Designing an antibody against an Enterococcus LIM zinc-binding domain-containing protein

The target is a LIM zinc-binding domain-containing protein from Enterococcus, and the sequence used here may be just one domain of it.

Target sequence: MAEERQCYGGQWKVPITPYNRRLYWPPSWIKCDCGELAKQARERKGDRLYANGRYLCNSCHREYEMVYGRNQFILVNENED

The site combines strand residues, including R54, L56, H61, E63 and I74 through N77, with a highly charged loop running from A41 to R48. The binder is an antibody Fv. Its residues carry H: for the heavy chain or L: for the light chain, target residues have no prefix, and numbering is sequential along each chain.

Starting design: VH: QVQLVQSGAEVKKPGSSVKVSCKASGGTFSIKAVSWVRQAPGQGLEWMGWIRPKYDYPNYAQKFQGRVIITADESSNTAYMELNSLKSEDTAVYYCAKSGSYRDPDGKGPSVEVMDIWGQGTMVTVSS VL: DIVLTQTPLSLPVSLGDQASISCRSSQSLLDSYGNTYLHWYLQKPGQSPKLLIYKGSNRESGVPDRFSGSGSGTDFTLKISRVEAEDLGVYFCSQGLYSNEYTFGAGTKLELK

In silico complex, binder last:
Amino acid sequence: MAEERQCYGGQWKVPITPYNRRLYWPPSWIKCDCGELAKQARERKGDRLYANGRYLCNSCHREYEMVYGRNQFILVNENED
Amino acid sequence: QVQLVQSGAEVKKPGSSVKVSCKASGGTFSIKAVSWVRQAPGQGLEWMGWIRPKYDYPNYAQKFQGRVIITADESSNTAYMELNSLKSEDTAVYYCAKSGSYRDPDGKGPSVEVMDIWGQGTMVTVSS
Amino acid sequence: DIVLTQTPLSLPVSLGDQASISCRSSQSLLDSYGNTYLHWYLQKPGQSPKLLIYKGSNRESGVPDRFSGSGSGTDFTLKISRVEAEDLGVYFCSQGLYSNEYTFGAGTKLELK
Repeated sequence: MAEERQCYGGQWKVPITPYNRRLYWPPSWIKCDCGELAKQARERKGDRLYANGRYLCNSCHREYEMVYGRNQFILVNENED
Repeated sequence: QVQLVQSGAEVKKPGSSVKVSCKASGGTFSIKAVSWVRQAPGQGLEWMGWIRPKYDYPNYAQKFQGRVIITADESSNTAYMELNSLKSEDTAVYYCAKSGSYRDPDGKGPSVEVMDIWGQGTMVTVSS
Repeated sequence: DIVLTQTPLSLPVSLGDQASISCRSSQSLLDSYGNTYLHWYLQKPGQSPKLLIYKGSNRESGVPDRFSGSGSGTDFTLKISRVEAEDLGVYFCSQGLYSNEYTFGAGTKLELK
């Protein structure tokens, strides 16, 4: 199932709460299952860069996708055990 | 190695619906996406949509939005594609295909998902 | 919508010939991370498509080294250095740049003269 995850924004990786969401949404980072932060990926579409709702942990290589319209994420790739 | 086995050929009348199944054997779909792709006789390939069976999270091609329903049953390792309001133009072989994730060893970006394992195809014939 | 244009649509060959198939995209298929979202499939007569080349130039496991993919951005080429009988069929390029839009080229039929 899609799960809520701790989200972070801004240059200081500020934890996002309901009270500061307007300042920091969408998250630049989310908490990965490995304990590190997964960074928001951007993809080029023509001449522009877009945030695509995908998050990548450079430590363990897990990848997540934000569920549209929710503060929830699904695991879409992970290393083999 | 995972293999995808699809349900058998179907003959349908215009206006009816068809539901094709795609079962994983030798493994599971896990967190990977399963696409549906069709091919009319003598024609090219046309992507219809995908689902991640673990999350029951479908995505549809714009052309098929409103006519196609893609579902999955994780407990049986089976994905389904239902196409409604059939017309003769829907006569085609329907394939399911599982995506794998491909990444360069030193790459820093997200993996690229590629349809790498295909089912045998299901012929659906729509005739009056 | 991203359009893939394959040329030629039919490629008559003799066994042992070198073959070259082109795929042109209406938009760049290269992302800012250096990923290429162009892939090649072979569909042999009566069979499902089979992945040959992923991410522009990488051969899938089990694909002979006589197949090579090249190109970048919008122009891509699949080459077969010496055509064998089992290489006959229809070749498709495919793109998946956006997760809600996957498209295929119209196909190139590789057939004997």

At the outset, the heavy chain lies mainly against the strands and the light chain faces the loop. Each new design is made from the best so far, called the working design, and compared with it. All structures and outcomes here are a model's predictions, plausible but untested by experiment.

1. Is H:S101T/H:G107M/H:D116A going to bind the target worse? No, it is predicted to bind better, and it becomes the working design. In CDR-H3, threonine keeps the hydrogen bond that H:S101 makes to N77 and, with its extra methyl group, also rests against that residue. H:M107 reaches H61, where glycine has no lasting contact. Position H:116 stays clear of the target either way. The added packing plausibly helps, though no single substitution can take the credit.

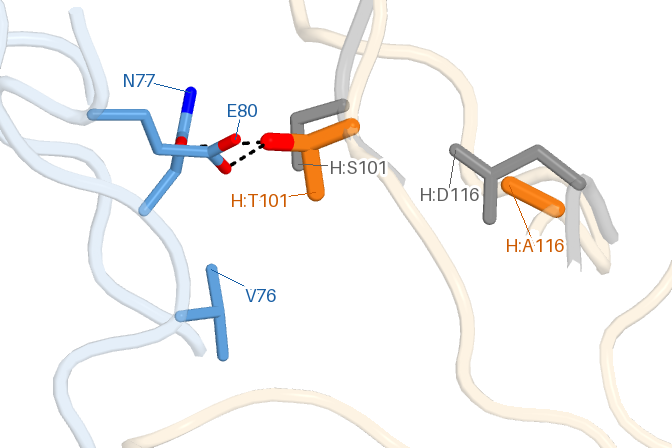
H:S101T and H:D116A with V76, N77 and E80, showing old side chains in gray, new ones in orange and target residues in blue. Only one of the repeated predictions is pictured each time, with dashes for its possible hydrogen bonds; the text goes by what most predictions agree on, which may be fewer bonds.

2. Would dropping H:T101E from the panel mean missing a better binder? No, predicted binding declines sharply. Glutamate still touches N77, but it gives up threonine's hydrogen bond and brings a negative charge close to E63. Charge repulsion and the missing hydroxyl probably both count against it.

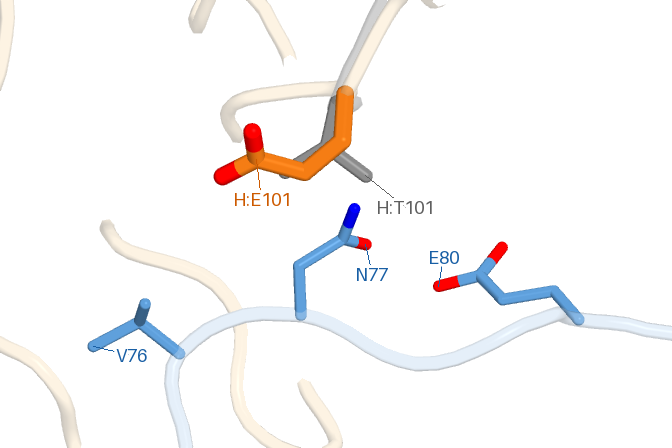
H:T101E with target residues V76, N77 and E80.

3. Is H:Y57S/L:Y33Q/L:Y98L a gain or a loss for binding? Seemingly a large loss, by prediction. In the working design, H:Y57 in CDR-H2 covers V67 and I74. L:Y33 in CDR-L1 lies along A41, R42 and E43 and hydrogen-bonds to the R42 backbone, while L:Y98 in CDR-L3 bonds to the K45 backbone and leans on R48 and Y50. The variant cannot be placed reliably on the target, so its contacts are unknown. Removing so much aromatic surface at once is a likely cause.

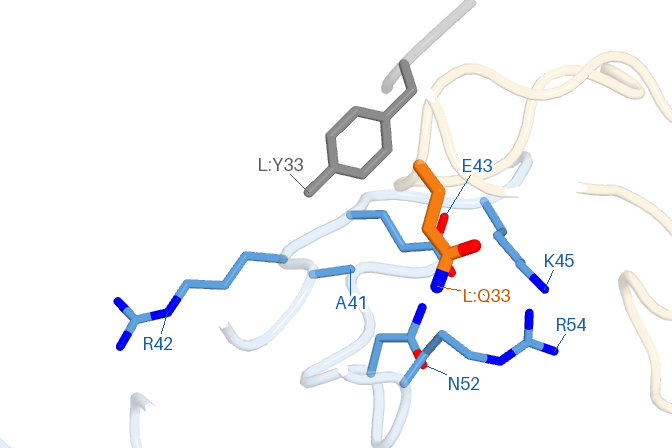
L:Y33Q, laid onto the working design's pose, with A41, R42, E43, K45, N52 and R54.

4. Does H:S111P affect how the binder holds the target? It seems to: predicted binding weakens greatly. H:S111 in CDR-H3 hydrogen-bonds to E63 through both its backbone and its side chain. Proline has neither a backbone NH nor a hydroxyl to offer, and it restricts the loop's shape. That may explain why no dependable binding position emerges for this variant.

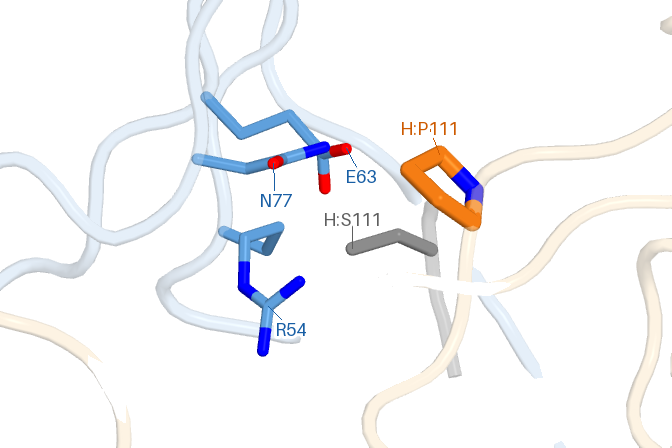
H:S111P, laid onto the working design's pose, with R54, E63 and N77.

5. Would H:T101V/H:P110Y/L:Y33N be a stronger or a weaker candidate? Much weaker, the model suggests. Valine is shaped like threonine and still touches N77, but its side chain cannot hydrogen-bond. In CDR-H3, H:Y110 meets A41 in place of proline's contact with L56. The short L:N33 loses tyrosine's whole hold on A41 through E43. Any of these could contribute.

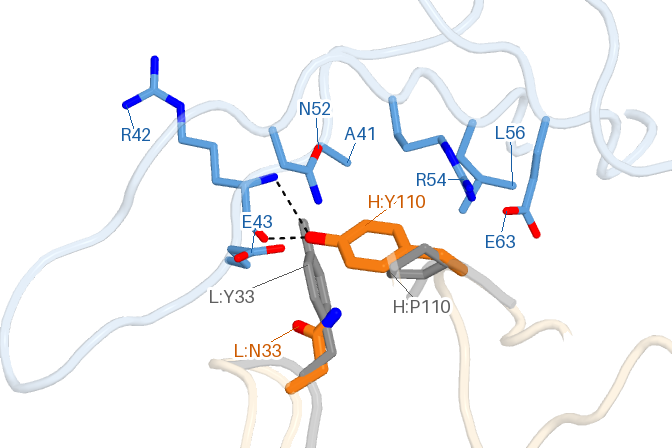
H:P110Y and L:Y33N with A41, R42, E43, R54, L56 and E63.

6. Is H:Y55N/H:R103K/L:L97Y going to bind worse? Yes, far worse in the prediction. In CDR-H2, H:N55 still touches M1 and I74 but loses tyrosine's packing and hydrogen bond with L75. In CDR-H3, H:K103 keeps the salt bridge to E63, without arginine's packing there or its bond to the H61 backbone. L:Y97 in CDR-L3 stays against K45 and adds a hydrogen bond to E43. The heavy-chain losses may outweigh that addition, suggesting that keeping a charge does not preserve everything a side chain does.

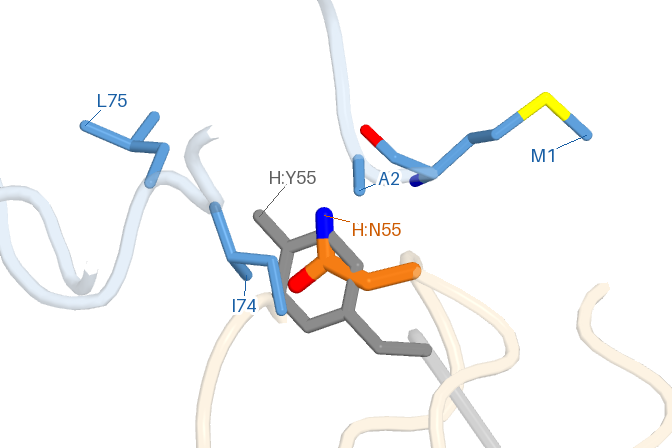
H:Y55N with target residues M1, A2, I74 and L75.

7. Would leaving out H:I31V mean passing over a better binder? No, computed binding declines. H:I31 in CDR-H1 spans L75, V76 and N77, whereas valine, one carbon shorter, reaches only L75 and V76. Even this conservative substitution appears to leave the strand less well covered.

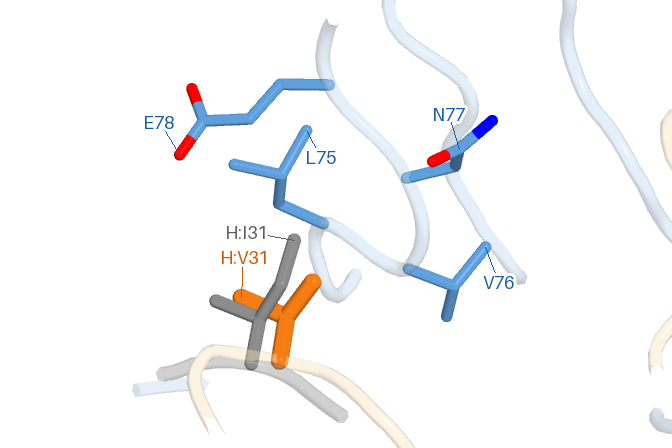
H:I31V with target residues L75, V76, N77 and E78.

8. Does H:I31Y/H:T101L/H:R103S count as a gain or a loss? As modelled, a heavy loss. H:Y31 keeps L75 and V76 and hydrogen-bonds to E78, but leaves N77. H:L101 touches N77 without bonding to it, and the hydrogen bond from H:K32 to N77 disappears too. H:S103 trades arginine's hold on H61 and E63 for a hydrogen bond to E80. The new polar contacts seem a poor exchange for those around N77 and E63.

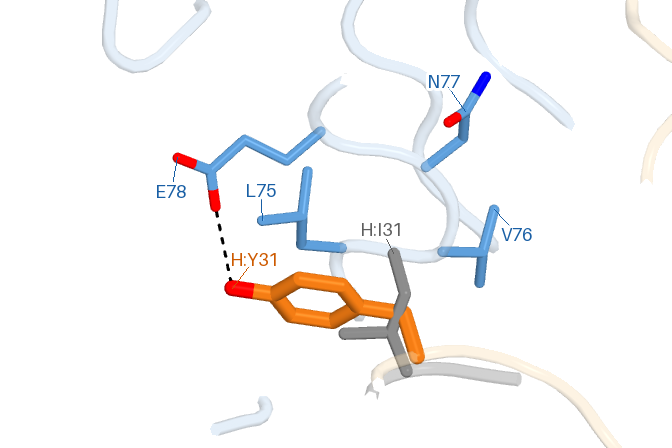
H:I31Y with target residues L75, V76, N77 and E78.

9. Does H:S111M/L:S28M/L:L97K make a difference to binding? Apparently so: predicted binding weakens. H:M111 retains the backbone hydrogen bond to E63 and nestles against E63, V76 and N77, but lacks serine's side-chain bond. In CDR-L1, L:S28 only grazes G46, and methionine there finds no stable partner. L:K97 swaps leucine's packing against K45 for a salt bridge to E43. With gains and losses mixed, the contacts do not single out a cause.

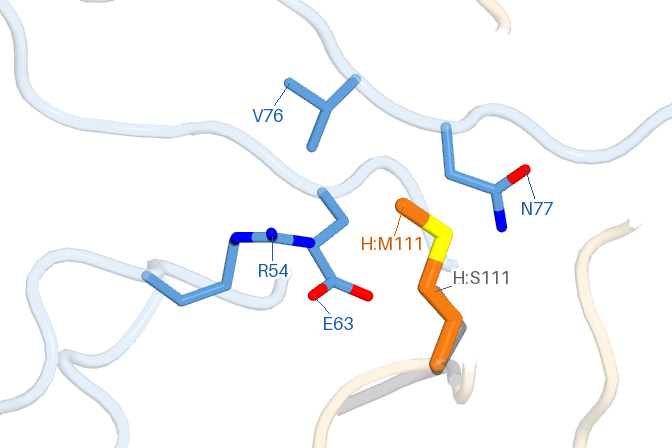
H:S111M with target residues R54, E63, V76 and N77.

10. Is L:Y37P a stronger or a weaker candidate? Weaker, according to the model. L:Y37 in CDR-L1 only brushes K45, and proline makes no persistent contact. Elsewhere, L:Y33 loses its hydrogen bond to the R42 backbone and L:Y98 leaves R48. The tyrosine may support its neighbours, or proline may distort the loop that carries it.

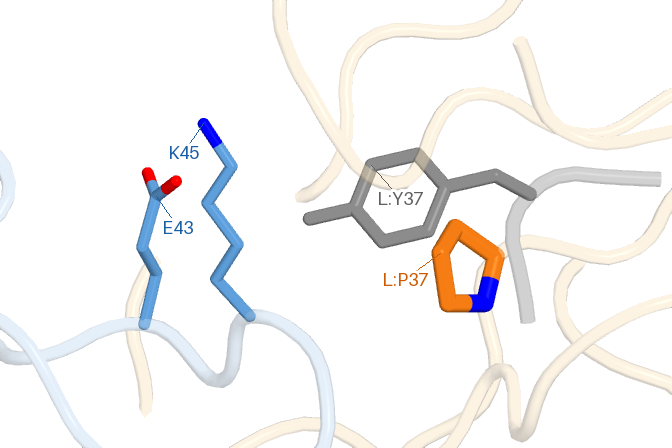
L:Y37P with target residues E43 and K45.

11. Will H:R52K/L:S32D/L:L97P bind worse? Yes, it is expected to bind much worse. In CDR-H2, H:K52 gains a salt bridge to E65 but loses arginine's contact with V76 and remains near the positive R54. In CDR-L1, L:D32 forms a salt bridge with R44, replacing serine's packing and its hydrogen bonds to that residue's backbone. L:P97 lets go of K45. The binder also shifts, pulling H:I31 off L75 through N77, a loss the new salt bridges apparently cannot offset.

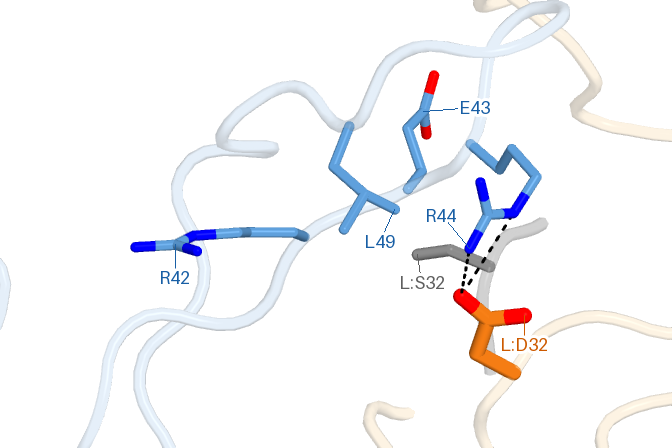
L:S32D with target residues R42, E43, R44 and L49.

12. If L:L97D is set aside, is a better binder missed? No, binding falls in the prediction. Aspartate turns leucine's packing against K45 into a salt bridge, but it also sits near the negative E43. The hydrogen bond from H:T101 to N77 is lost as well. With opposite charges so close together on this loop, attracting one may mean repelling the other, and leucine can simply rest on the lysine's hydrocarbon stem.

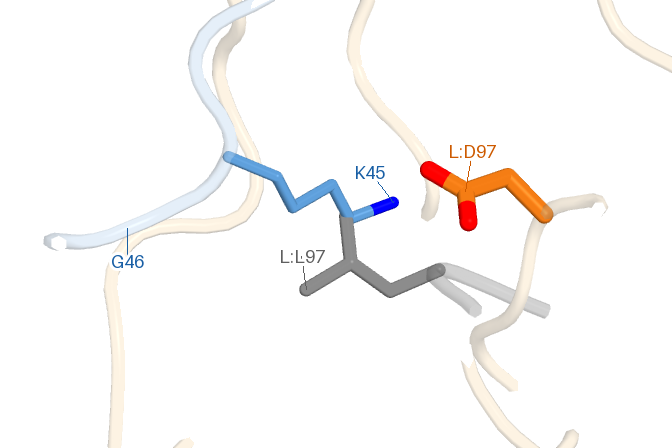
L:L97D with target residues K45 and G46.

13. Is L:D31T a gain or a loss for binding? Seemingly a gain, by prediction, and it becomes the working design. L:D31 in CDR-L1 touches K45 but holds a negative charge near E43. Threonine keeps the K45 contact while resting against E43 and hydrogen-bonding to it. L:N35 and L:Y37 now hydrogen-bond to E43 too. Removing the repulsion probably lets this glutamate settle among the antibody's neutral polar side chains.

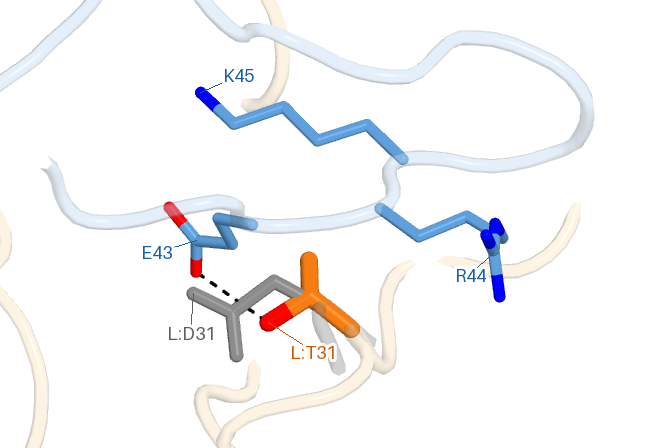
L:D31T with target residues E43, R44 and K45.

14. Does H:K32H/L:N35Q/L:Y37H affect binding? It appears to: modelled binding weakens. H:K32 in CDR-H1 hydrogen-bonds to N77, and L:N35 and L:Y37 in CDR-L1 do the same with E43. None of the replacements keeps a lasting contact, and L:Y33 loses its bond to the R42 backbone. All the new side chains can form hydrogen bonds, so reach and geometry are the likely problem, although their separate effects are unknown.

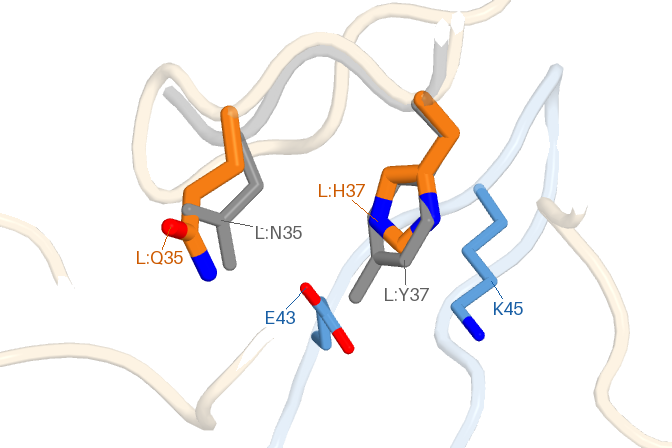
L:Y37H and L:N35Q with target residues E43 and K45.

15. Would H:P110Y alone make a stronger or a weaker candidate? A far weaker one, the prediction says. Proline sits against A41 and L56. Tyrosine keeps both, adds a hydrogen bond to the A41 backbone and presses against R54, but the salt bridge between H:E113 and R54 disappears. The large ring may disrupt that pairing, or CDR-H3 may need proline's rigidity. Design 5, which also carries this substitution, keeps the bridge and still fares badly, so its loss need not be the whole explanation.

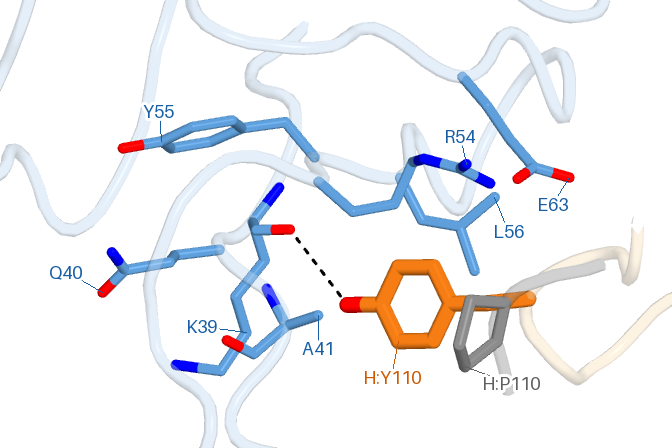
H:P110Y with target residues A41, R54, L56 and E63.

The best overall is design 13, which carries H:S101T/H:G107M/H:D116A/L:D31T. It is predicted to bind far better than the starting design, with moderate confidence in the modelled interface.

Final design: VH: QVQLVQSGAEVKKPGSSVKVSCKASGGTFSIKAVSWVRQAPGQGLEWMGWIRPKYDYPNYAQKFQGRVIITADESSNTAYMELNSLKSEDTAVYYCAKSGTYRDPDMKGPSVEVMAIWGQGTMVTVSS VL: DIVLTQTPLSLPVSLGDQASISCRSSQSLLTSYGNTYLHWYLQKPGQSPKLLIYKGSNRESGVPDRFSGSGSGTDFTLKISRVEAEDLGVYFCSQGLYSNEYTFGAGTKLELK

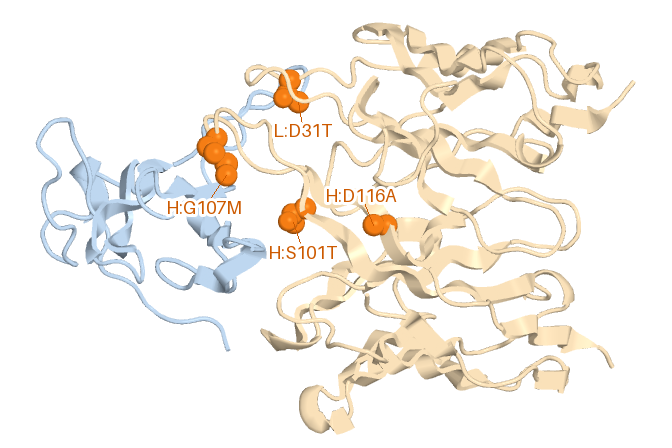
The whole final complex, with the target in pale blue, the binder in pale orange and side chains that differ from the start as orange spheres.

So what does this target want from a binder? Along I74 through N77, the predictions favor hydrophobic cover from H:I31, H:Y55 and H:Y57, with H:K32 and the small hydroxyl-bearing H:T101 hydrogen-bonding to N77. Around H61 and E63, they favor arginine at H:103 and serine at H:111, with H:M107 alongside. Compact H:P110 suits the surface at A41 and L56, next to the salt bridge from H:E113 to R54. Support for several of these comes only from designs with multiple substitutions.

On the charged loop, the predictions favor neutral side chains: L:T31, L:N35 and L:Y37 to hydrogen-bond with E43, L:S32 and L:Y33 to hold the target's backbone, and L:L97 and L:Y98 to lie against K45. They argue against acidic residues near E43 or E63, proline at H:111 or L:37, a shorter side chain at H:31, tyrosine at H:110, and giving up close packing or backbone hydrogen bonds for a new salt bridge.